# Designing a minibinder against a manganese transport regulator

The surface this binder covers is a stretch of helices and a connecting loop, where aromatic and aliphatic side chains lie among charged ones. It belongs to a manganese transport regulator from Chloroflexota, possibly one domain of the full protein. The structures and binding effects described here may be plausible, but they are predictions, not measurements.

The target: MSFMNMVDKDKLSRATEDYLKSIYELERENSPVSTNALALKMGFAPSSITGMLKKISTNSPTLINYEARKGVVLTNVGQKVALEIIRHHRLIELYLTKALGYSSDKVHEEADRLEHVISEEFEDKIALILGDPKIDPHGEPIPSKDDTIIDKDQ

The starting binder, 70 residues long: SDKEEEIRSLREGLKFLKYMEKKQERRLKELRKNKKDDDSKNAIRKAKEFLKLLRRSEKAVKKKLKKAKQ

A model of the two together, with the target as the first chain:
């Protein structure tokens, strides 16, 4: 069973998924992620960022640890969700490019729309058809499915 | 051969896409039976976009199959 069985992805809003993705990306640079950095990256007012982080922090299971003066970090569960969303997005970009002939300047916007509408069954199949690709059309790494699964070494 | 394996892979891909298309068409019909609240309208929009992608994918695979059989 996949790690996503512990989190009902259908219950996560698109906004929540976008926040988790952005926090993951920023954590690679500096952790905890400041609300100012998140506001700049996402293009939202700081008050909107704070409101949304408080809302996300009430999720069960817990996806983030947020402290108003310290910033935000992903929990282990939150990190796995973010990696799955990133994998979803980058697989769709590659599929649109290689299978459907989308130009590189249009593929990101379409992938942003489609990442929230395709099923996991479809994602698994396109990954198989594409040969379990490691790199998206922009040269970015595609998280492996194992990256989204609970590691036994914990 | 590589060409025979390509044709087999494309045929299996097309079969899968048609399966997903039928599944999504049935889902869309069920969604349209619901009352028009915001969740139903959003679900219908999502289902239509996914169905459009599936149909584009089928067209692309069919074109590749034609070329591979030449």

Each variant is built on the best design so far, the parent sequence, and compared with it. All mutations are in the binder.

## The first helix and the target's Glu121

The first variant puts leucine in place of Phe16 and alanine in place of Met20. It is far less likely to bind, by the model, and has no reliable pose. In the parent, Phe16 rests on the target's Phe122 and Lys125, and Met20 on Glu121 and Phe122. Shrinking both probably leaves Phe122 poorly covered.

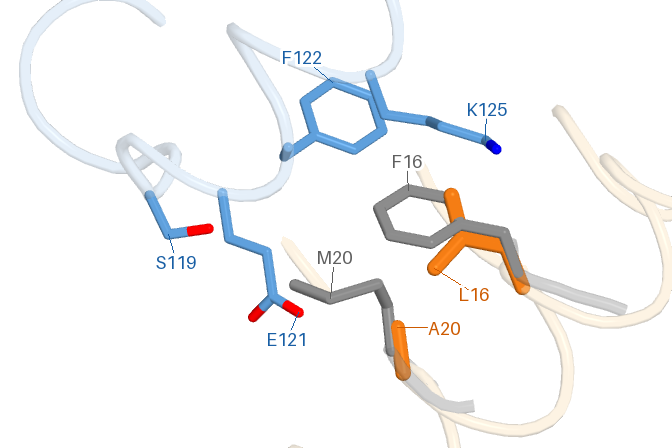
Leucine at 16 and alanine at 20, overlaid on the parent's pose near Glu121, Phe122 and Lys125, with old side chains gray, new ones orange and target residues blue. The close-ups each come from a single predicted structure, whose polar contacts are dashed; the text follows the consensus of the predictions, so the two can differ.

Glutamine in place of Met20, on its own, is predicted to destabilize the complex. It hydrogen-bonds to the target's Glu121, but methionine's packing against Glu121 and Phe122 disappears, as does the bond from the binder's Tyr19 to Glu121. A nonpolar side chain seems to suit this spot better.

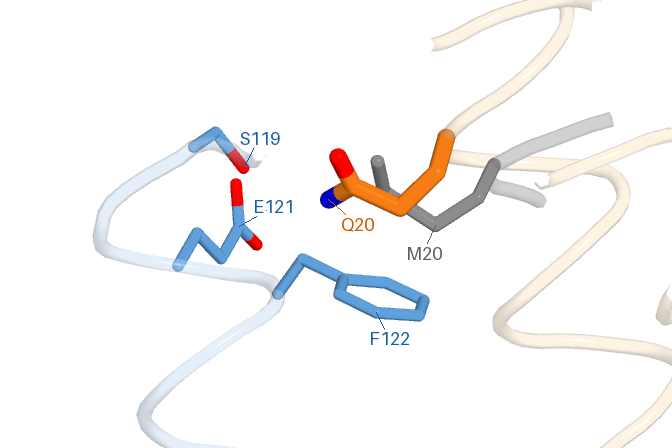
Glutamine at 20 beside the target's Ser119, Glu121 and Phe122.

## Both helices around the target's Phe122

Next come tyrosine in place of both Phe16 and Phe50, glycine in place of Lys23, and phenylalanine in place of Leu53. The combination is predicted to destabilize the complex severely, and its placement is uncertain. Lys23 can no longer form its salt bridge with the target's Glu121, while three side chains that meet Phe122 grow. Lost charge, crowding or both could be responsible.

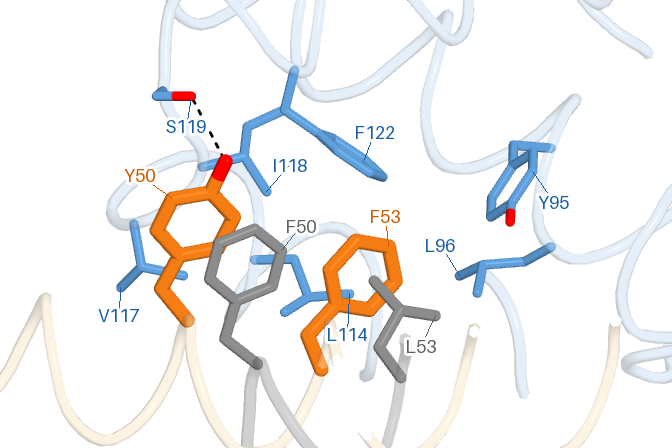
Tyrosine at 50 and phenylalanine at 53 with the target's Leu114, Val117, Ile118 and Phe122.

With tryptophan in place of both Phe16 and Tyr19, leucine in place of Phe50 and tyrosine in place of Leu54, the binder is much less likely to bind, by the model. No dependable pose emerges. Phe16, Phe50 and Leu54 all touch the target's Phe122 in the parent, so reshaping them together may spoil the fit around that ring.

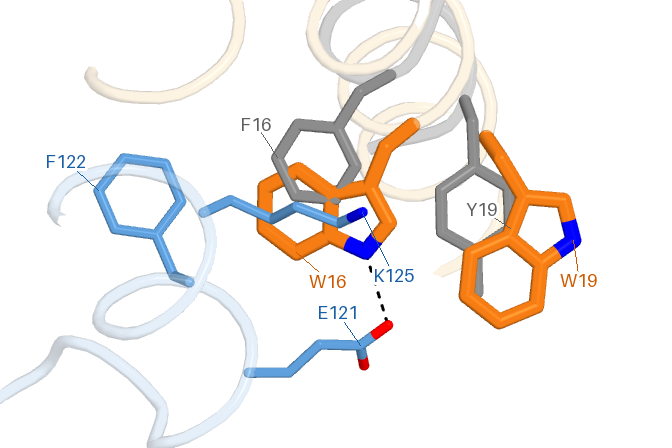
Tryptophans at 16 and 19 near the target's Glu121, Phe122 and Lys125.

Another variant has phenylalanine in place of both Leu17 and Ser57, aspartate in place of Arg45, and valine in place of Ala60. It is predicted to stabilize the complex and becomes the parent sequence. Phe17 packs against the target's Tyr95 and Phe122, which leucine only grazed. Phe57 trades serine's hydrogen bond to Tyr95 for contact with Leu96, Leu100 and Phe122. Val60 rests on Leu100, and Asp45 brushes Arg14.

The binder's Asn42, Ala43 and Glu49 also gain contacts with the target's Leu12, Asp10 and Arg14, respectively. Better hydrophobic burial is a reasonable explanation, though no single mutation can take the credit.

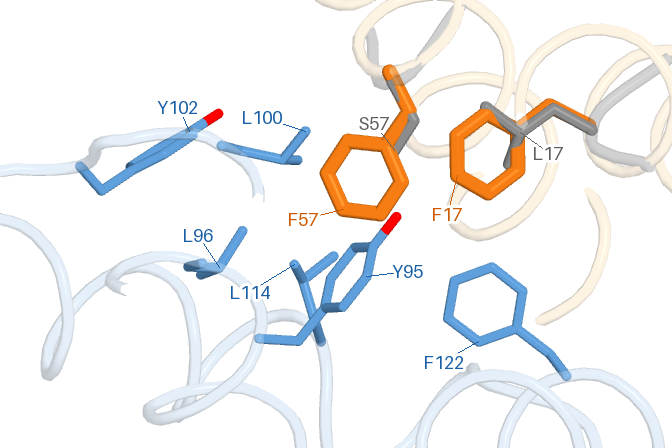
Phenylalanines at 17 and 57 by the target's Tyr95, Leu96, Leu100 and Phe122, with the old binder overlaid on the new pose.

## Position 50 and the target's Val117 loop

Alanine in place of Asp39, together with asparagine in place of Phe50, is predicted to destabilize the complex greatly, leaving the pose unresolved. In the parent, Asp39 touches the target's Lys11, and Phe50 spans Val117, Ile118, Ser119 and Phe122. A small polar amide is probably a poor substitute on that largely greasy surface.

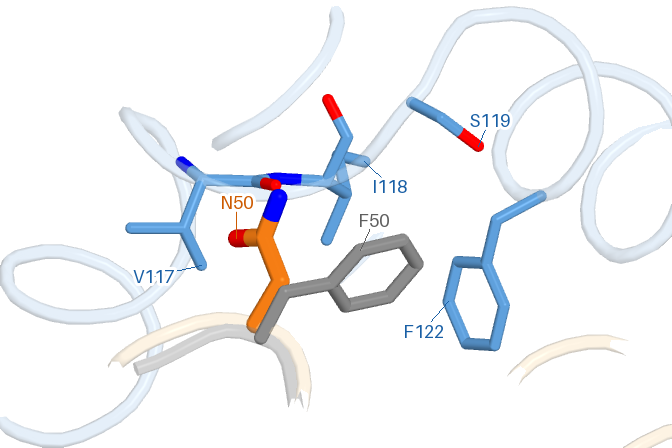
Asparagine at 50, overlaid on the parent's pose, with the target's Val117, Ile118, Ser119 and Phe122.

The following variant carries tyrosine in place of Arg27, threonine in place of Ser40, methionine in place of Phe50 and asparagine in place of Phe57. By the model, it is far less likely to bind, and no pose can be trusted. Ser40 had no steady contact, but the other mutations remove Arg27's salt bridge to the target's Asp10 and two rings that lay against Phe122.

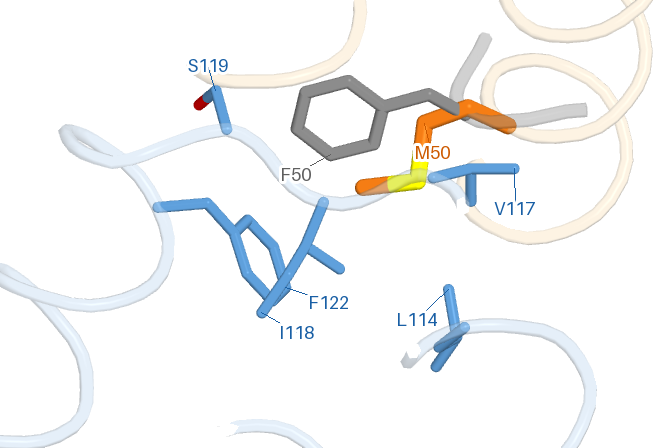
Methionine at 50 near the target's Leu114, Val117, Ile118 and Phe122.

## The target's N-terminal loop and nearby charges

Phenylalanine in place of Ala43 makes the binder less likely to bind, by the model. The ring touches the target's Asp10 and Lys11, but alanine's backbone hydrogen bond with Asp10 is gone. The binder's Asn42 also stops packing against Lys11, Leu12 and Ser13. New bonds from Asn42 to the target's Asp10 backbone and from the binder's Glu12 to Lys125 apparently do not compensate. The bulk may disturb a close approach between the backbones.

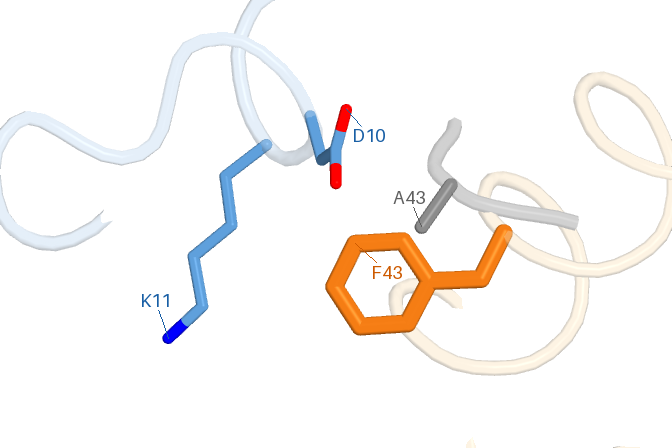
Phenylalanine at 43 with the target's Asp10 and Lys11.

Then come glutamine in place of Phe16, tryptophan in place of Tyr19, proline in place of Glu49 and valine in place of Arg56. These are predicted to destabilize the complex sharply, with no convincing pose. The parent's salt bridges from Glu49 to the target's Arg113 and from Arg56 to Glu110 become impossible. Position 16 loses its ring, and proline may distort the second helix.

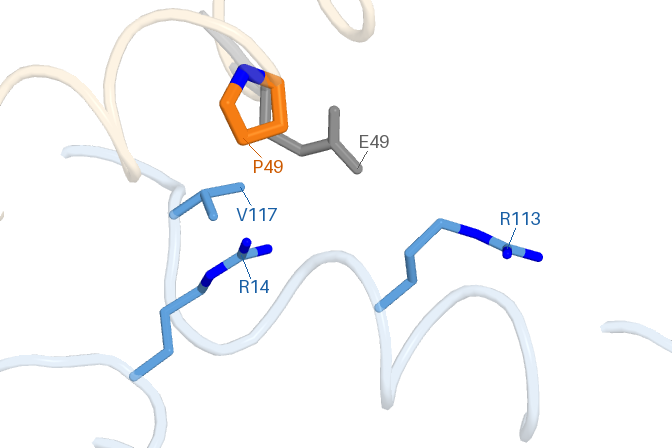
Proline at 49 near the target's Arg14, Arg113 and Val117.

A variant with leucine in place of Tyr19, valine in place of Ala43, glutamine in place of Lys46 and isoleucine in place of Leu53 is much less likely to bind, by the model. Its position on the target is uncertain. In the parent, Lys46 hydrogen-bonds to the backbone of the target's Lys9 and Leu12 and pairs with Glu17. Neutral glutamine cannot keep that salt bridge, nor can leucine keep Tyr19's hydrogen bond to Glu121.

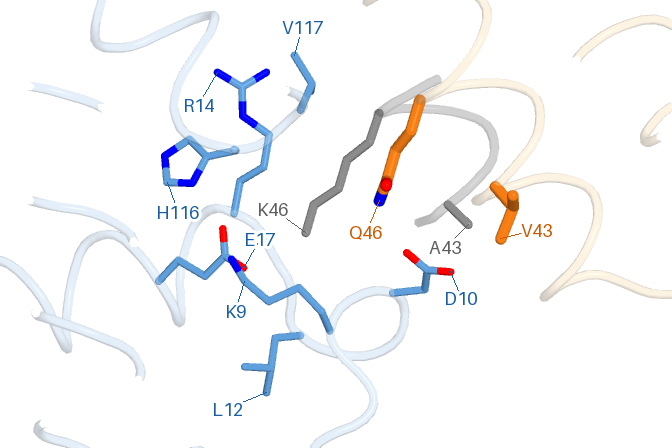
Glutamine at 46 and valine at 43 by the target's Lys9, Asp10, Leu12 and Glu17.

## Beside the target's Tyr95 and Leu114

Alanine in place of Gly13 is predicted to stabilize the complex, and this mutation is carried forward. Glycine had no steady contact, and the new methyl group only skims the target's Tyr95. Elsewhere, the binder's Phe57 gains Leu114 while Val60 loses Leu100. These shifts hardly explain the result, but alanine's stronger preference for helices may contribute.

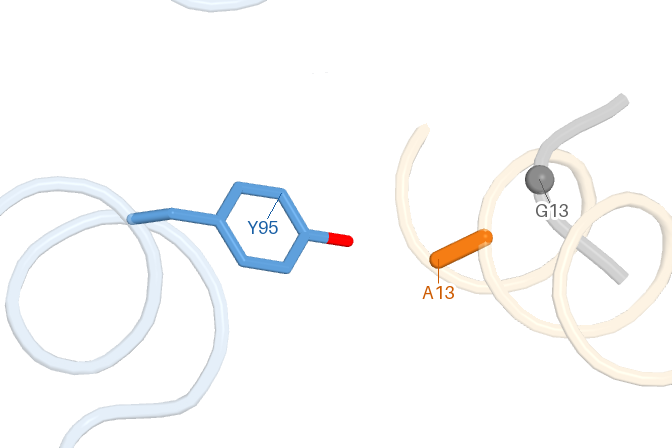
Alanine at 13 next to the target's Tyr95.

With alanine in place of Gln24 and glycine in place of Leu53, the design is far more likely to bind, by the model, and becomes the new parent. Position 24 makes no steady contact before or after. Leu53 packed against the target's Leu114, whereas glycine hardly reaches it or Glu110. Yet the binder's Phe16 now meets Ile126, Lys46 meets Arg14, and Arg56 meets Arg113. Removing the leucine may let the helices settle closer, although neither mutation is tested alone.

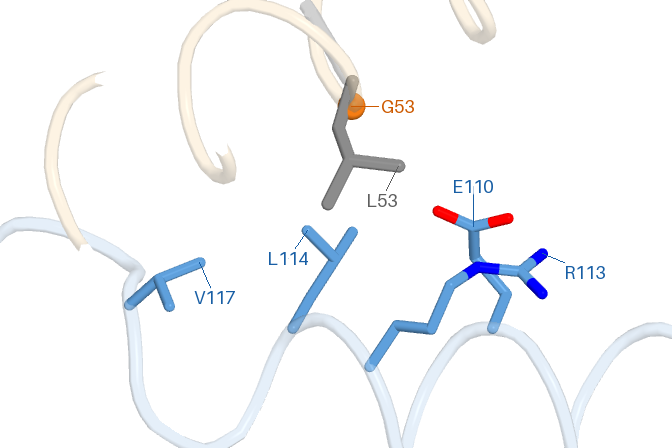
Glycine at 53 facing the target's Glu110, Arg113, Leu114 and Val117.

## Along the second helix

Tyrosine in place of Lys46, paired with leucine in place of Phe57, is predicted to destabilize the complex heavily. No reliable pose remains. Tyrosine lacks the positive charge that complements the target's Glu17 and loop backbone. Leucine offers less surface than Phe57, which now lies among the target's Leu96, Leu100, Tyr102, Glu110, Leu114 and Phe122.

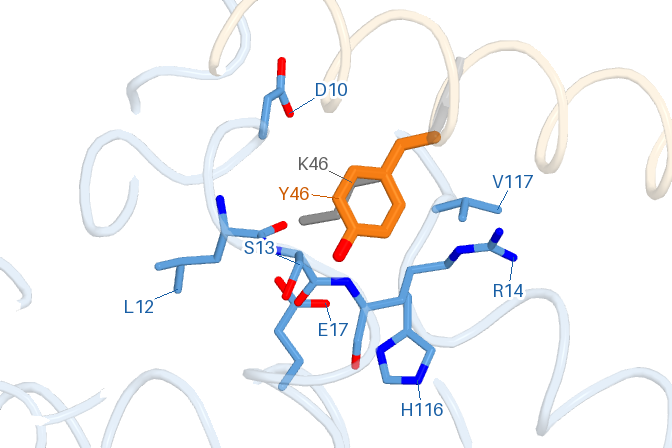
Tyrosine at 46, overlaid on the parent's pose, near the target's Asp10, Leu12, Arg14 and Glu17.

Methionine in place of Phe50 and leucine in place of Val60 leave the binder less likely to bind, by the model. Met50 keeps the target's Val117, Ile118 and Phe122 but misses Ser119, while Leu60 adds Leu100 to valine's contact with Tyr102. The binder's Phe16 loses Ile126, and Arg14 of the target loses both its salt bridge with Asp45 and its packing with Lys46. A flexible chain may seat the helix less well than a ring.

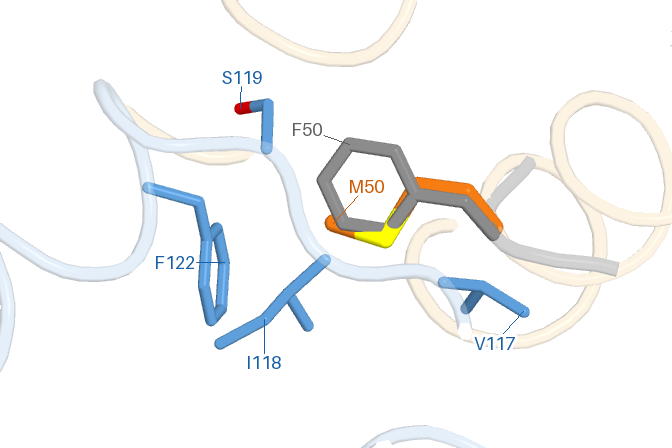
Methionine at 50 against the target's Val117, Ile118, Ser119 and Phe122.

A further variant puts valine in place of Ala13, leucine in place of Ala43, asparagine in place of Lys46 and alanine in place of Glu49. A large destabilization is predicted, and the pose is unclear. Position 43 again grows beside the target's Asp10, position 46 again loses its charge, and alanine has less reach toward Val117 than Glu49. Their separate effects cannot be told apart.

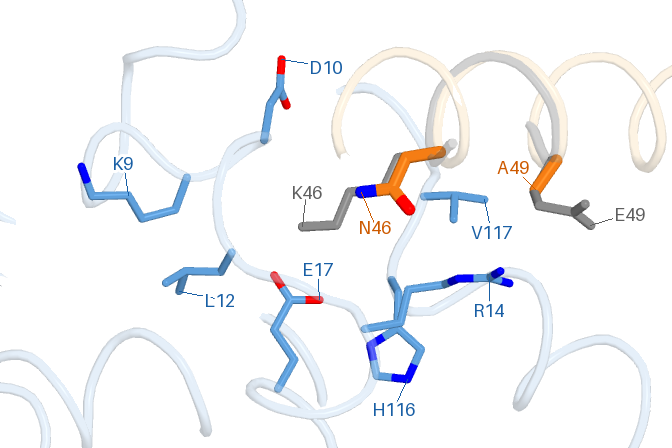
Asparagine at 46 and alanine at 49, overlaid on the parent's pose, near the target's Asp10, Arg14, Glu17 and Val117.

Serine in place of Tyr19, glutamine in place of Met20, lysine in place of Arg56 and alanine in place of Phe57 make the design far less likely to bind, by the model. Ser19 no longer reaches the target's Glu121, and Gln20 swaps packing for hydrogen bonds to Ser119 and Glu121. Lys56 keeps the salt bridge to Glu110 but stops packing against Arg113, and Ala57 only grazes Leu100 and Tyr102. A new salt bridge from the binder's Glu49 to Arg113 seems unable to offset so much lost packing.

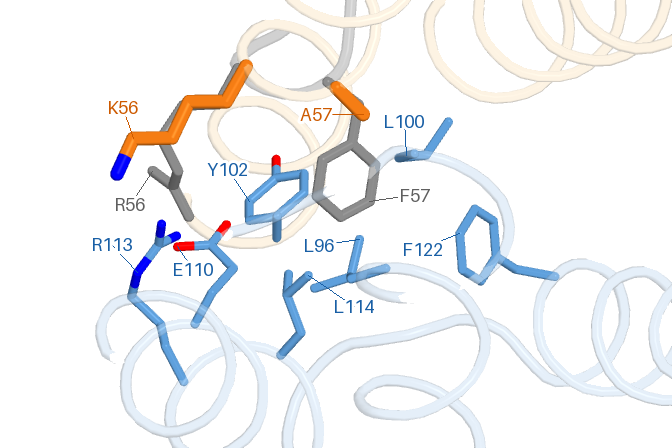
Alanine at 57 and lysine at 56 with the target's Leu100, Tyr102, Glu110 and Arg113.

## The whole interface

The best design carries Ala13, Phe17, Ala24, Asp45, Gly53, Phe57 and Val60. Its interface is confidently modelled, and by the model it is far more likely to bind than the starting binder.

Its sequence: SDKEEEIRSLREALKFFKYMEKKAERRLKELRKNKKDDDSKNAIDKAKEFLKGLRRFEKVVKKKLKKAKQ

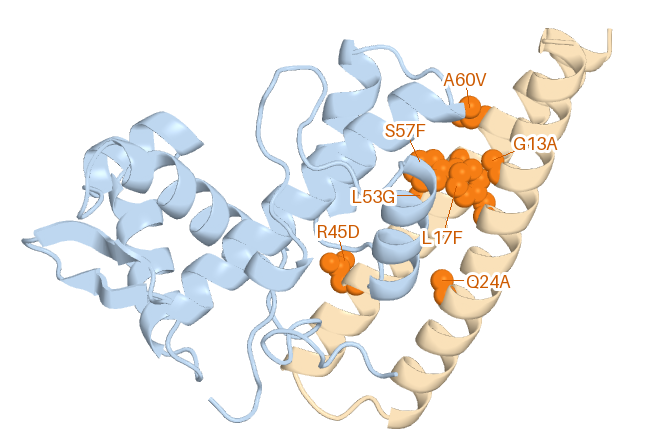
The final complex, with the target pale blue, the binder pale orange and side chains that differ from the start as orange spheres.

The predictions favor a hydrophobic cluster around the target's Phe122, built from binder phenylalanines at 16, 17, 50 and 57, plus Met20 and Leu54. Phe50 also covers the Val117 loop, and Phe57 fills the patch by Leu96, Leu100 and Leu114, with Val60 nearby on Tyr102.

Around that core, the favored design matches the target's polar groups: Tyr19 and Lys23 with Glu121, Arg27 with Asp10, Asp45 with Arg14, Arg56 with Glu110, and Lys46 with Glu17 and the loop backbone. It keeps small residues at binder positions 13, 43 and 53.

The predictions argue against a polar residue at 20 or a bulky one at 43, each tested alone. Replacing Lys46 or the rings at 16, 50 and 57 also looks unfavorable, though that evidence comes from variants with several mutations.